# Mutating a nanobody against a Streptomyces DUF1203 domain-containing protein

The target is a DUF1203 domain-containing protein from Streptomyces.

Target sequence: MRRADDAGRPPVPVTDEEGGAPLRCCLRRSEPGESIVLVSYAPLRRWAAATGADPGPYDEQGPVFVHARKCAGPAGAELPFTGARRVVRRYSAAGHILGGRLVEDPDGFDAAFAEAFADPEVSLVHVRAVEYGCFLYEVRRG

Starting nanobody, numbered sequentially along the chain: EVQLVESGGGLVQAGGSLRLSCVASGITFSNYLLAWYRQPPGNERDWVATILSRGEFYADSVKGRFTVSRDNAKNTLYLQMNSLEPEDTATYYCWDFLRGIWGQGTLVTVSS

In silico complex, binder last:
Amino acid sequence: MRRADDAGRPPVPVTDEEGGAPLRCCLRRSEPGESIVLVSYAPLRRWAAATGADPGPYDEQGPVFVHARKCAGPAGAELPFTGARRVVRRYSAAGHILGGRLVEDPDGFDAAFAEAFADPEVSLVHVRAVEYGCFLYEVRRG
Amino acid sequence: EVQLVESGGGLVQAGGSLRLSCVASGITFSNYLLAWYRQPPGNERDWVATILSRGEFYADSVKGRFTVSRDNAKNTLYLQMNSLEPEDTATYYCWDFLRGIWGQGTLVTVSS
């Protein structure tokens, strides 16, 4: 378990009795009874630190769920979190927003990713919830 | 640690075929949001093909000649390259979009 999240706060594990939390670490929903943590997470800042970008005012952080214990990460053949409409937000190599696209159904995600990465200026895509705007996952240009 | 391992590259004459493979070392490979890229000598890395959950997408320069596929039982990504041209000469890399990692690459040289 990490000592502190991106806001400097210690993570506090809880049992997710209902299940269904979107987990950032493995990109699936939690099962009932799993031990999870709600943490502050700065995805663009972490990406920028790894790539040398400086997003400036575009930097942001917000809540994500993760497993309380070490997680093996994403696996499986299906795209994560397609059961609701999502925003596909595109970022440049500098970490600046280039635009966004609402994807209303599961069949639209492949096209949204293909369209985003057909633009050579796009280096990073966030998939975000619509109603609360929360970060769900990122897709990085190689 | 985690590595992606490409193989199957080599020297081939124009018009020939090769099949590249990519497998994750030390972990179960993610089988969605995977891509092939290539880096021609002295140039930047270019996108070649992407395999998603519901489809496959290709750069215009390789459409109809290259096919990306996966074998879920073997946790392996493939790139079938047919009708190879000298312009296809490059080091080919696989990319896992979700893990954000590269392989070390496999060199393909197409001679006229």

Every structure and binding outcome here is a prediction, with nothing measured experimentally.

## L33P

The first candidate puts proline at the binder's L33, a CDR1 residue that rests against target L79 and F113. The model output for L33P is impaired binding, with no reliable placement on the target. Proline probably cannot fill leucine's hydrophobic space, and it may also strain the backbone. The starting design remains the current lead.

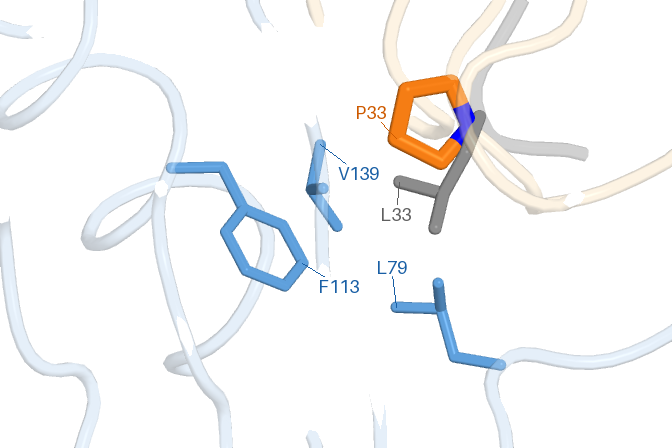
L33P beside target L79, F113 and V139, with the old side chain gray, the new one orange and target residues blue. Each close-up shows one of several predicted models, with close polar atoms joined by dashes; only those that persist from model to model count as bonds in the text.

## R54G, F97L and G100N

In CDR2, binder R54 forms a salt bridge with target D107 and a backbone hydrogen bond to D110. In CDR3, F97 meets target F117, V139 and R140, while G100 has no consistent partner. The triple mutation is thought to leave the binder less able to bind, and its pose is uncertain. Losing the salt bridge or shrinking F97 could be responsible, but the effects cannot be separated.

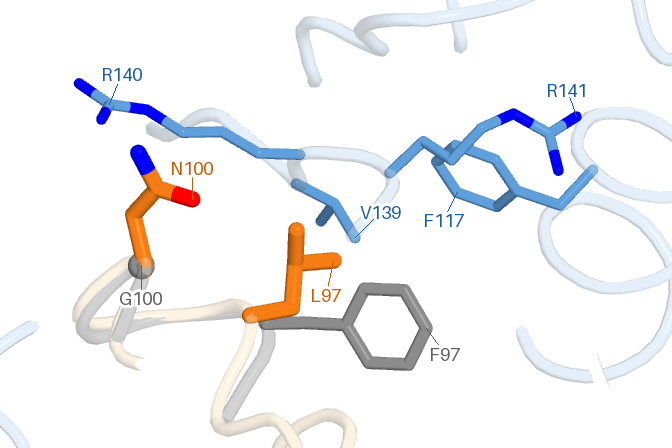
F97L and G100N laid onto the earlier pose, with target F117, V139, R140 and R141.

## L98T

The binder's L98, in CDR3, lies against target L27 and Y137. The L98T candidate is predicted to engage the target less strongly than the current lead, without settling into a dependable orientation. Threonine is shorter and more polar, so it probably covers this hydrophobic patch poorly.

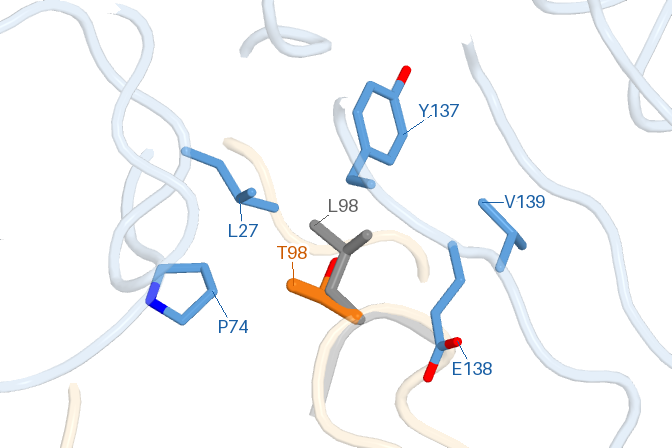
L98T laid onto the earlier pose, with target L27, P74, Y137, E138 and V139.

## Y32L, F97L and R99H

Binder Y32, in CDR1, contacts target A77 and E78; F97 sits against F117, V139 and R140; and R99, in CDR3, hydrogen-bonds to the target's P74 backbone. According to the prediction, these mutations make the binder worse at holding the target. No trustworthy complex emerges. Two aromatic rings and arginine's long reach disappear together, so no single change can be blamed.

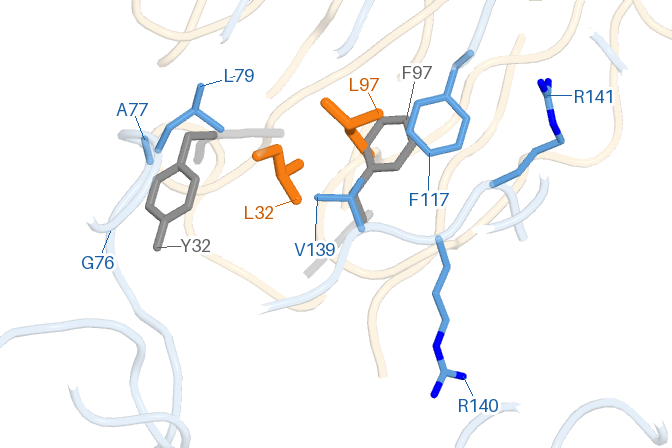
Y32L and F97L with target G76, A77, L79, F117, V139, R140 and R141.

## R54Q

This candidate changes only binder R54, the salt-bridge partner of target D107. The model suggests that R54Q hinders recognition, leaving the docking in doubt. Glutamine can hydrogen-bond but has no charge, which points to a role for a positive side chain beside the target's acidic D107 and D110.

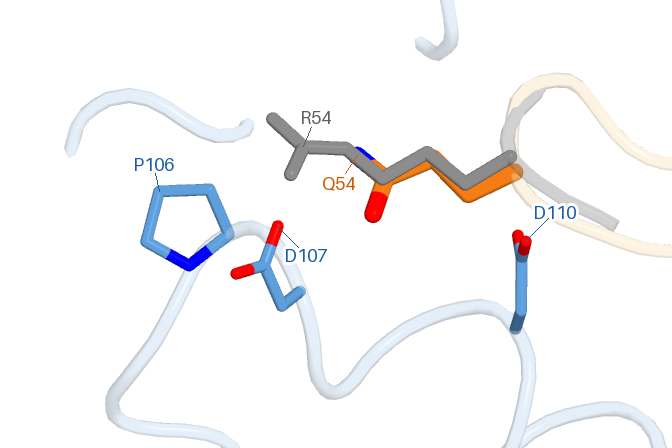
R54Q near target P106, D107 and D110.

## L33F, L52I and L98I

Three binder leucines change: L33 against target L79 and F113, L52 in CDR2 against D110, and L98 against L27 and Y137. The resulting binder is expected to stick less well than the current lead, and the model cannot place it convincingly. All three replacements are hydrophobic, so shape may matter at one or more of these sites.

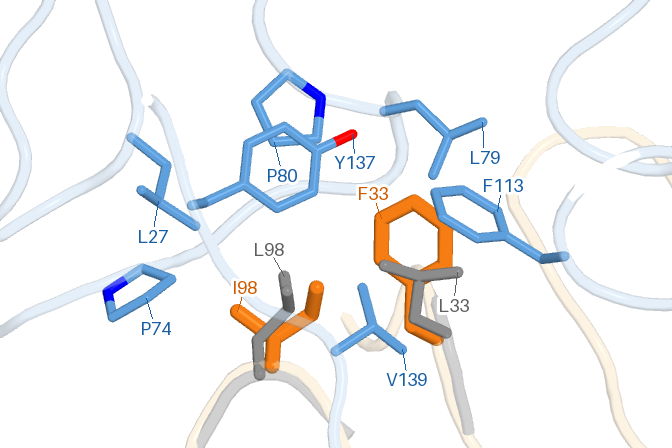
L33F and L98I laid onto the earlier pose, with target L27, P74, L79, P80, F113, Y137 and V139.

## S53K

Binder S53, in CDR2, tucks against target L79. For S53K, the model returns impaired binding and no well-defined pose. Although lysine might seem suited to the nearby acidic residues, there may be too little room for it.

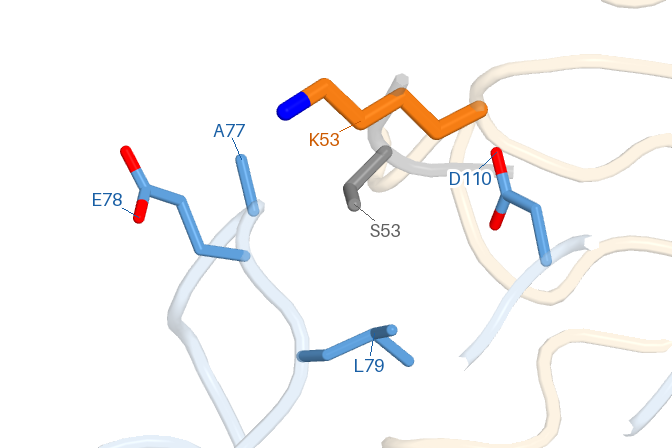
S53K near target A77, E78, L79 and D110.

## F57Y

The binder's F57, in CDR2, leans on A114 in a target helix. F57Y is thought to leave the nanobody better able to bind. Tyrosine keeps the same contact, so the interactions do not explain the gain, though a hydroxyl might suit a partly exposed position. This candidate becomes the current lead.

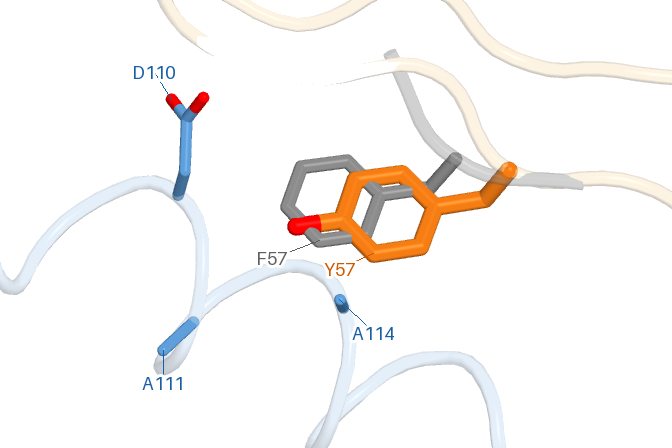
F57Y beside target D110, A111 and A114.

## N31H

Binder N31, in CDR1, only grazes target G76 and A77. In the model, the N31H candidate engages the target about as strongly as the current lead. Histidine just brushes G76, consistent with a peripheral side chain that contributes little. The mutation is not kept at this point.

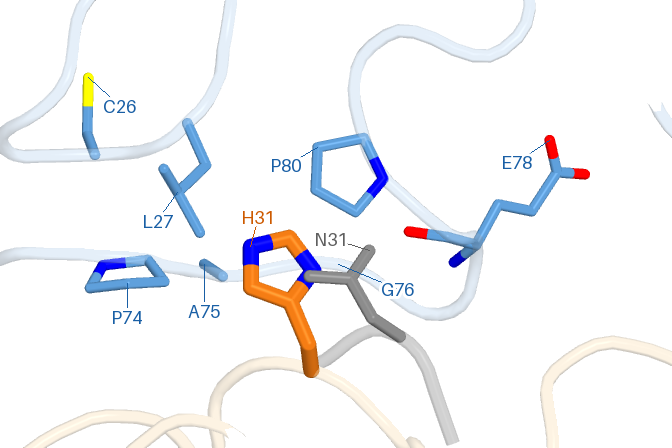
N31H with target C26, L27, P74, A75, G76, E78 and P80.

## F29L

The binder's F29, also in CDR1, makes only glancing contact with target G76. According to the prediction, F29L makes the binder no better or worse at holding the target. Leucine has no persistent partner, while binder N31 settles against target A77. The ring apparently adds little to the interface, and the current lead stands.

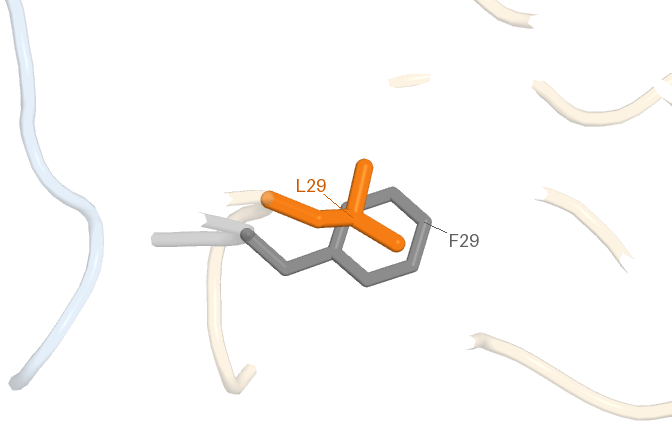
F29L, with no target residue close enough to be drawn.

## R54Y

In the current lead, binder R54 pairs with target D107 and meets D110 through close contact and a backbone hydrogen bond. The model suggests that R54Y severely hinders recognition, with no credible binding arrangement. Like glutamine, tyrosine removes the charge, and its rigid ring may also crowd the target helix.

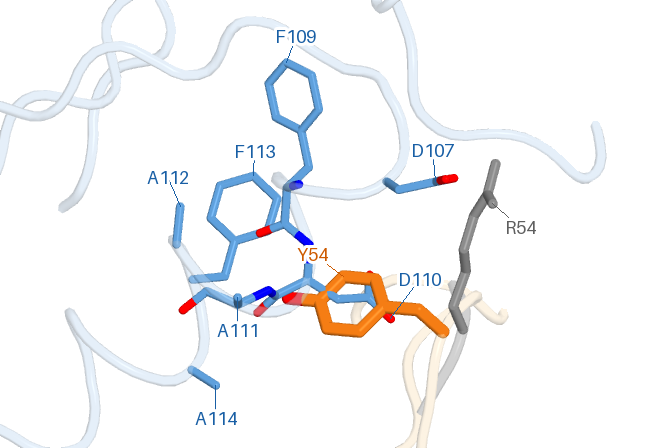
R54Y laid onto the earlier pose, with target D107 and F109 through A114.

## S30N, N31H and F97M

Binder S30 and N31 skim the target loop between P74 and A77. F97 here contacts target V139 and R140, sharing a backbone hydrogen bond with the latter. The binder bearing all three mutations is predicted to stick far better than the current lead, and replaces it.

N30 and H31 still touch the loop only lightly. M97 keeps the V139 contact and the hydrogen bond, and reaches target F117. Flexible methionine may fit this hydrophobic surface better than a ring. However, only N31H has been tried alone, with little effect, so the gain belongs to the combination.

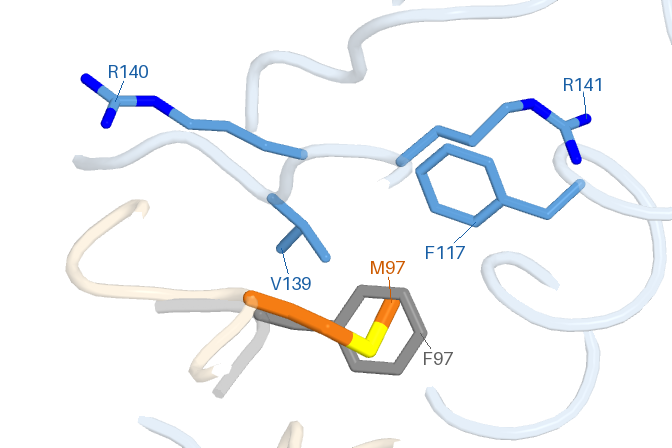
F97M with target F117, V139, R140 and R141.

## G100Y

Binder G100, in CDR3, scarcely reaches target R140. The model output for G100Y is improved binding. Tyrosine lies against target E138 and R140 and hydrogen-bonds to the E138 backbone, apparently using surface that glycine leaves uncovered. Binder H31 and R99 also gain hydrogen bonds to the target backbone, at G76 and A72 respectively. This candidate is now the current lead.

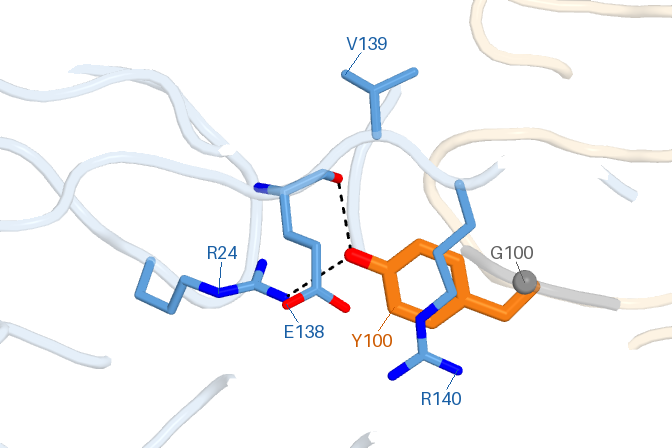
G100Y with target R24, E138, V139 and R140.

## Y32F

Binder Y32 now spans the target loop from G76 to P80 and hydrogen-bonds to the E78 backbone. Y32F is thought to leave the binder less able to bind. Phenylalanine retains only the A77 contact, and binder T28 loses its hold on target A75. The hydroxyl likely anchors the ring along the loop.

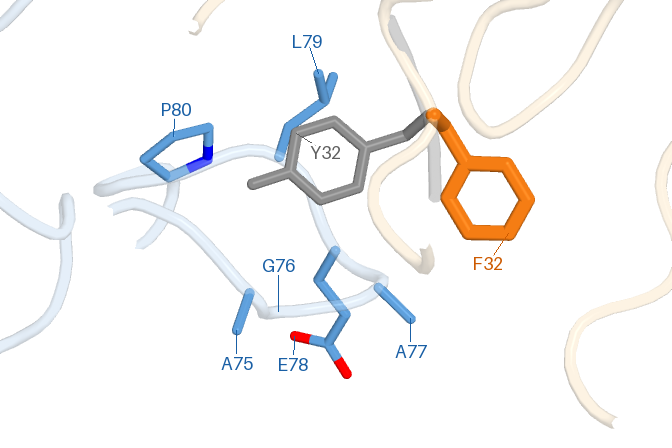
Y32F beside the target loop from A75 to P80.

## F29R, S53N and G55L

Binder F29 lightly brushes target A75 and G76. In CDR2, S53 touches target L79 and hydrogen-bonds to D110, which also bonds to the G55 backbone. This candidate is predicted to engage the target far less strongly than the current lead, and its position cannot be pinned down. Larger side chains at 53 and 55 could disrupt the turn around D110, though F29R may contribute too.

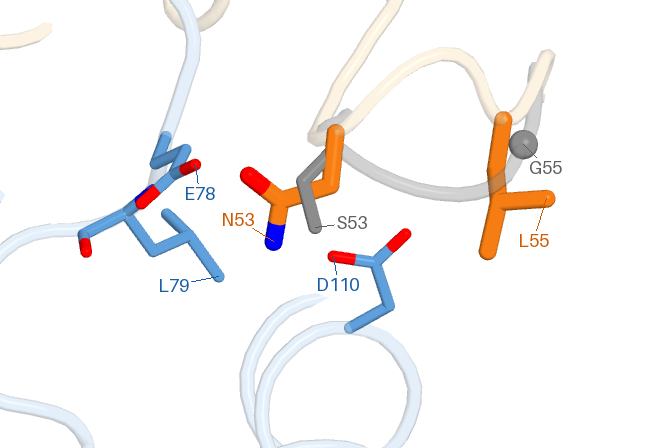
S53N and G55L laid onto the earlier pose, with target E78, L79 and D110.

## Y100E

Binder Y100 covers target E138 and R140 and bonds to the E138 backbone. According to the prediction, Y100E makes the binder worse at holding the target. Glutamate forms a salt bridge with R140, but sits near the like-charged E138 and loses the hydrogen bond.

The pose shifts: binder I27, Y37 and L52 gain contacts with target A75, R141 and F117, respectively, while T28 releases A75, and H31 and Y32 release G76. Repulsion and the missing ring probably outweigh the new ion pair.

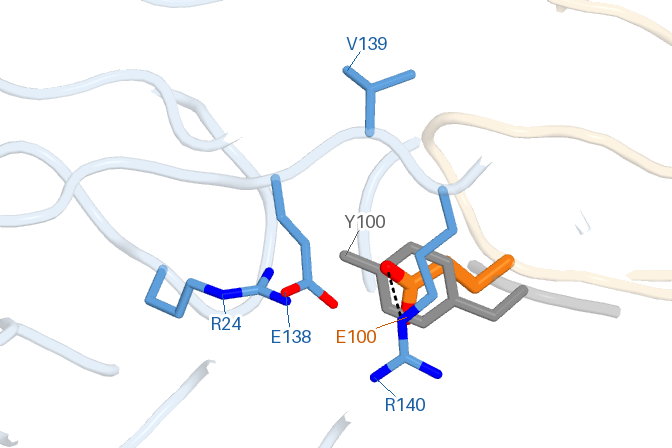
Y100E with target R24, E138, V139 and R140.

## The final design

The best design carries S30N, N31H, F57Y, F97M and G100Y. It is predicted to bind far better than the starting nanobody, with a confidently modelled interface.

Final sequence: EVQLVESGGGLVQAGGSLRLSCVASGITFNHYLLAWYRQPPGNERDWVATILSRGEYYADSVKGRFTVSRDNAKNTLYLQMNSLEPEDTATYYCWDMLRYIWGQGTLVTVSS

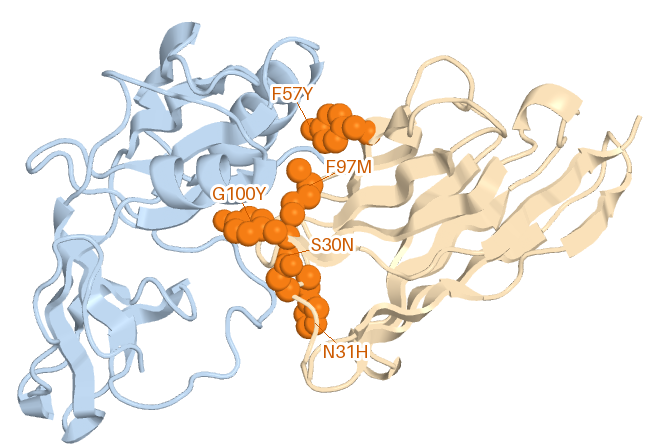
The final complex, with the target pale blue, the binder pale orange and the mutated side chains as orange spheres.

## What this target wants from a binder

The predictions favor well-fitted hydrophobic side chains at the core: binder L33 against target L79, F113 and V139, and L98 against L27, P74 and Y137. M97 covers target F117 and V139, although its individual benefit is unresolved.

Tyrosine is favored at binder positions 32 and 100, where it combines broad contact with hydrogen bonds to the target backbone, and at 57, over target A114. Binder R99 holds the target backbone at A72 and P74, while framework Y37, W95 in CDR3 and framework W102 gather around the target's C-terminus. None of these four is tested alone.

Beside target D107 and D110, the predictions favor arginine at binder position 54, even though the final model shows contact without the salt bridge. Small neighbors, S53 and G55, appear to suit the hydrogen bonding to D110. Positions 29 and 31 tolerate the single mutations tried.

The models argue against proline at 33, threonine at 98, bulk at 53, neutral replacements at 54, removing the Y32 hydroxyl, and placing an acidic side chain at 100 beside target E138.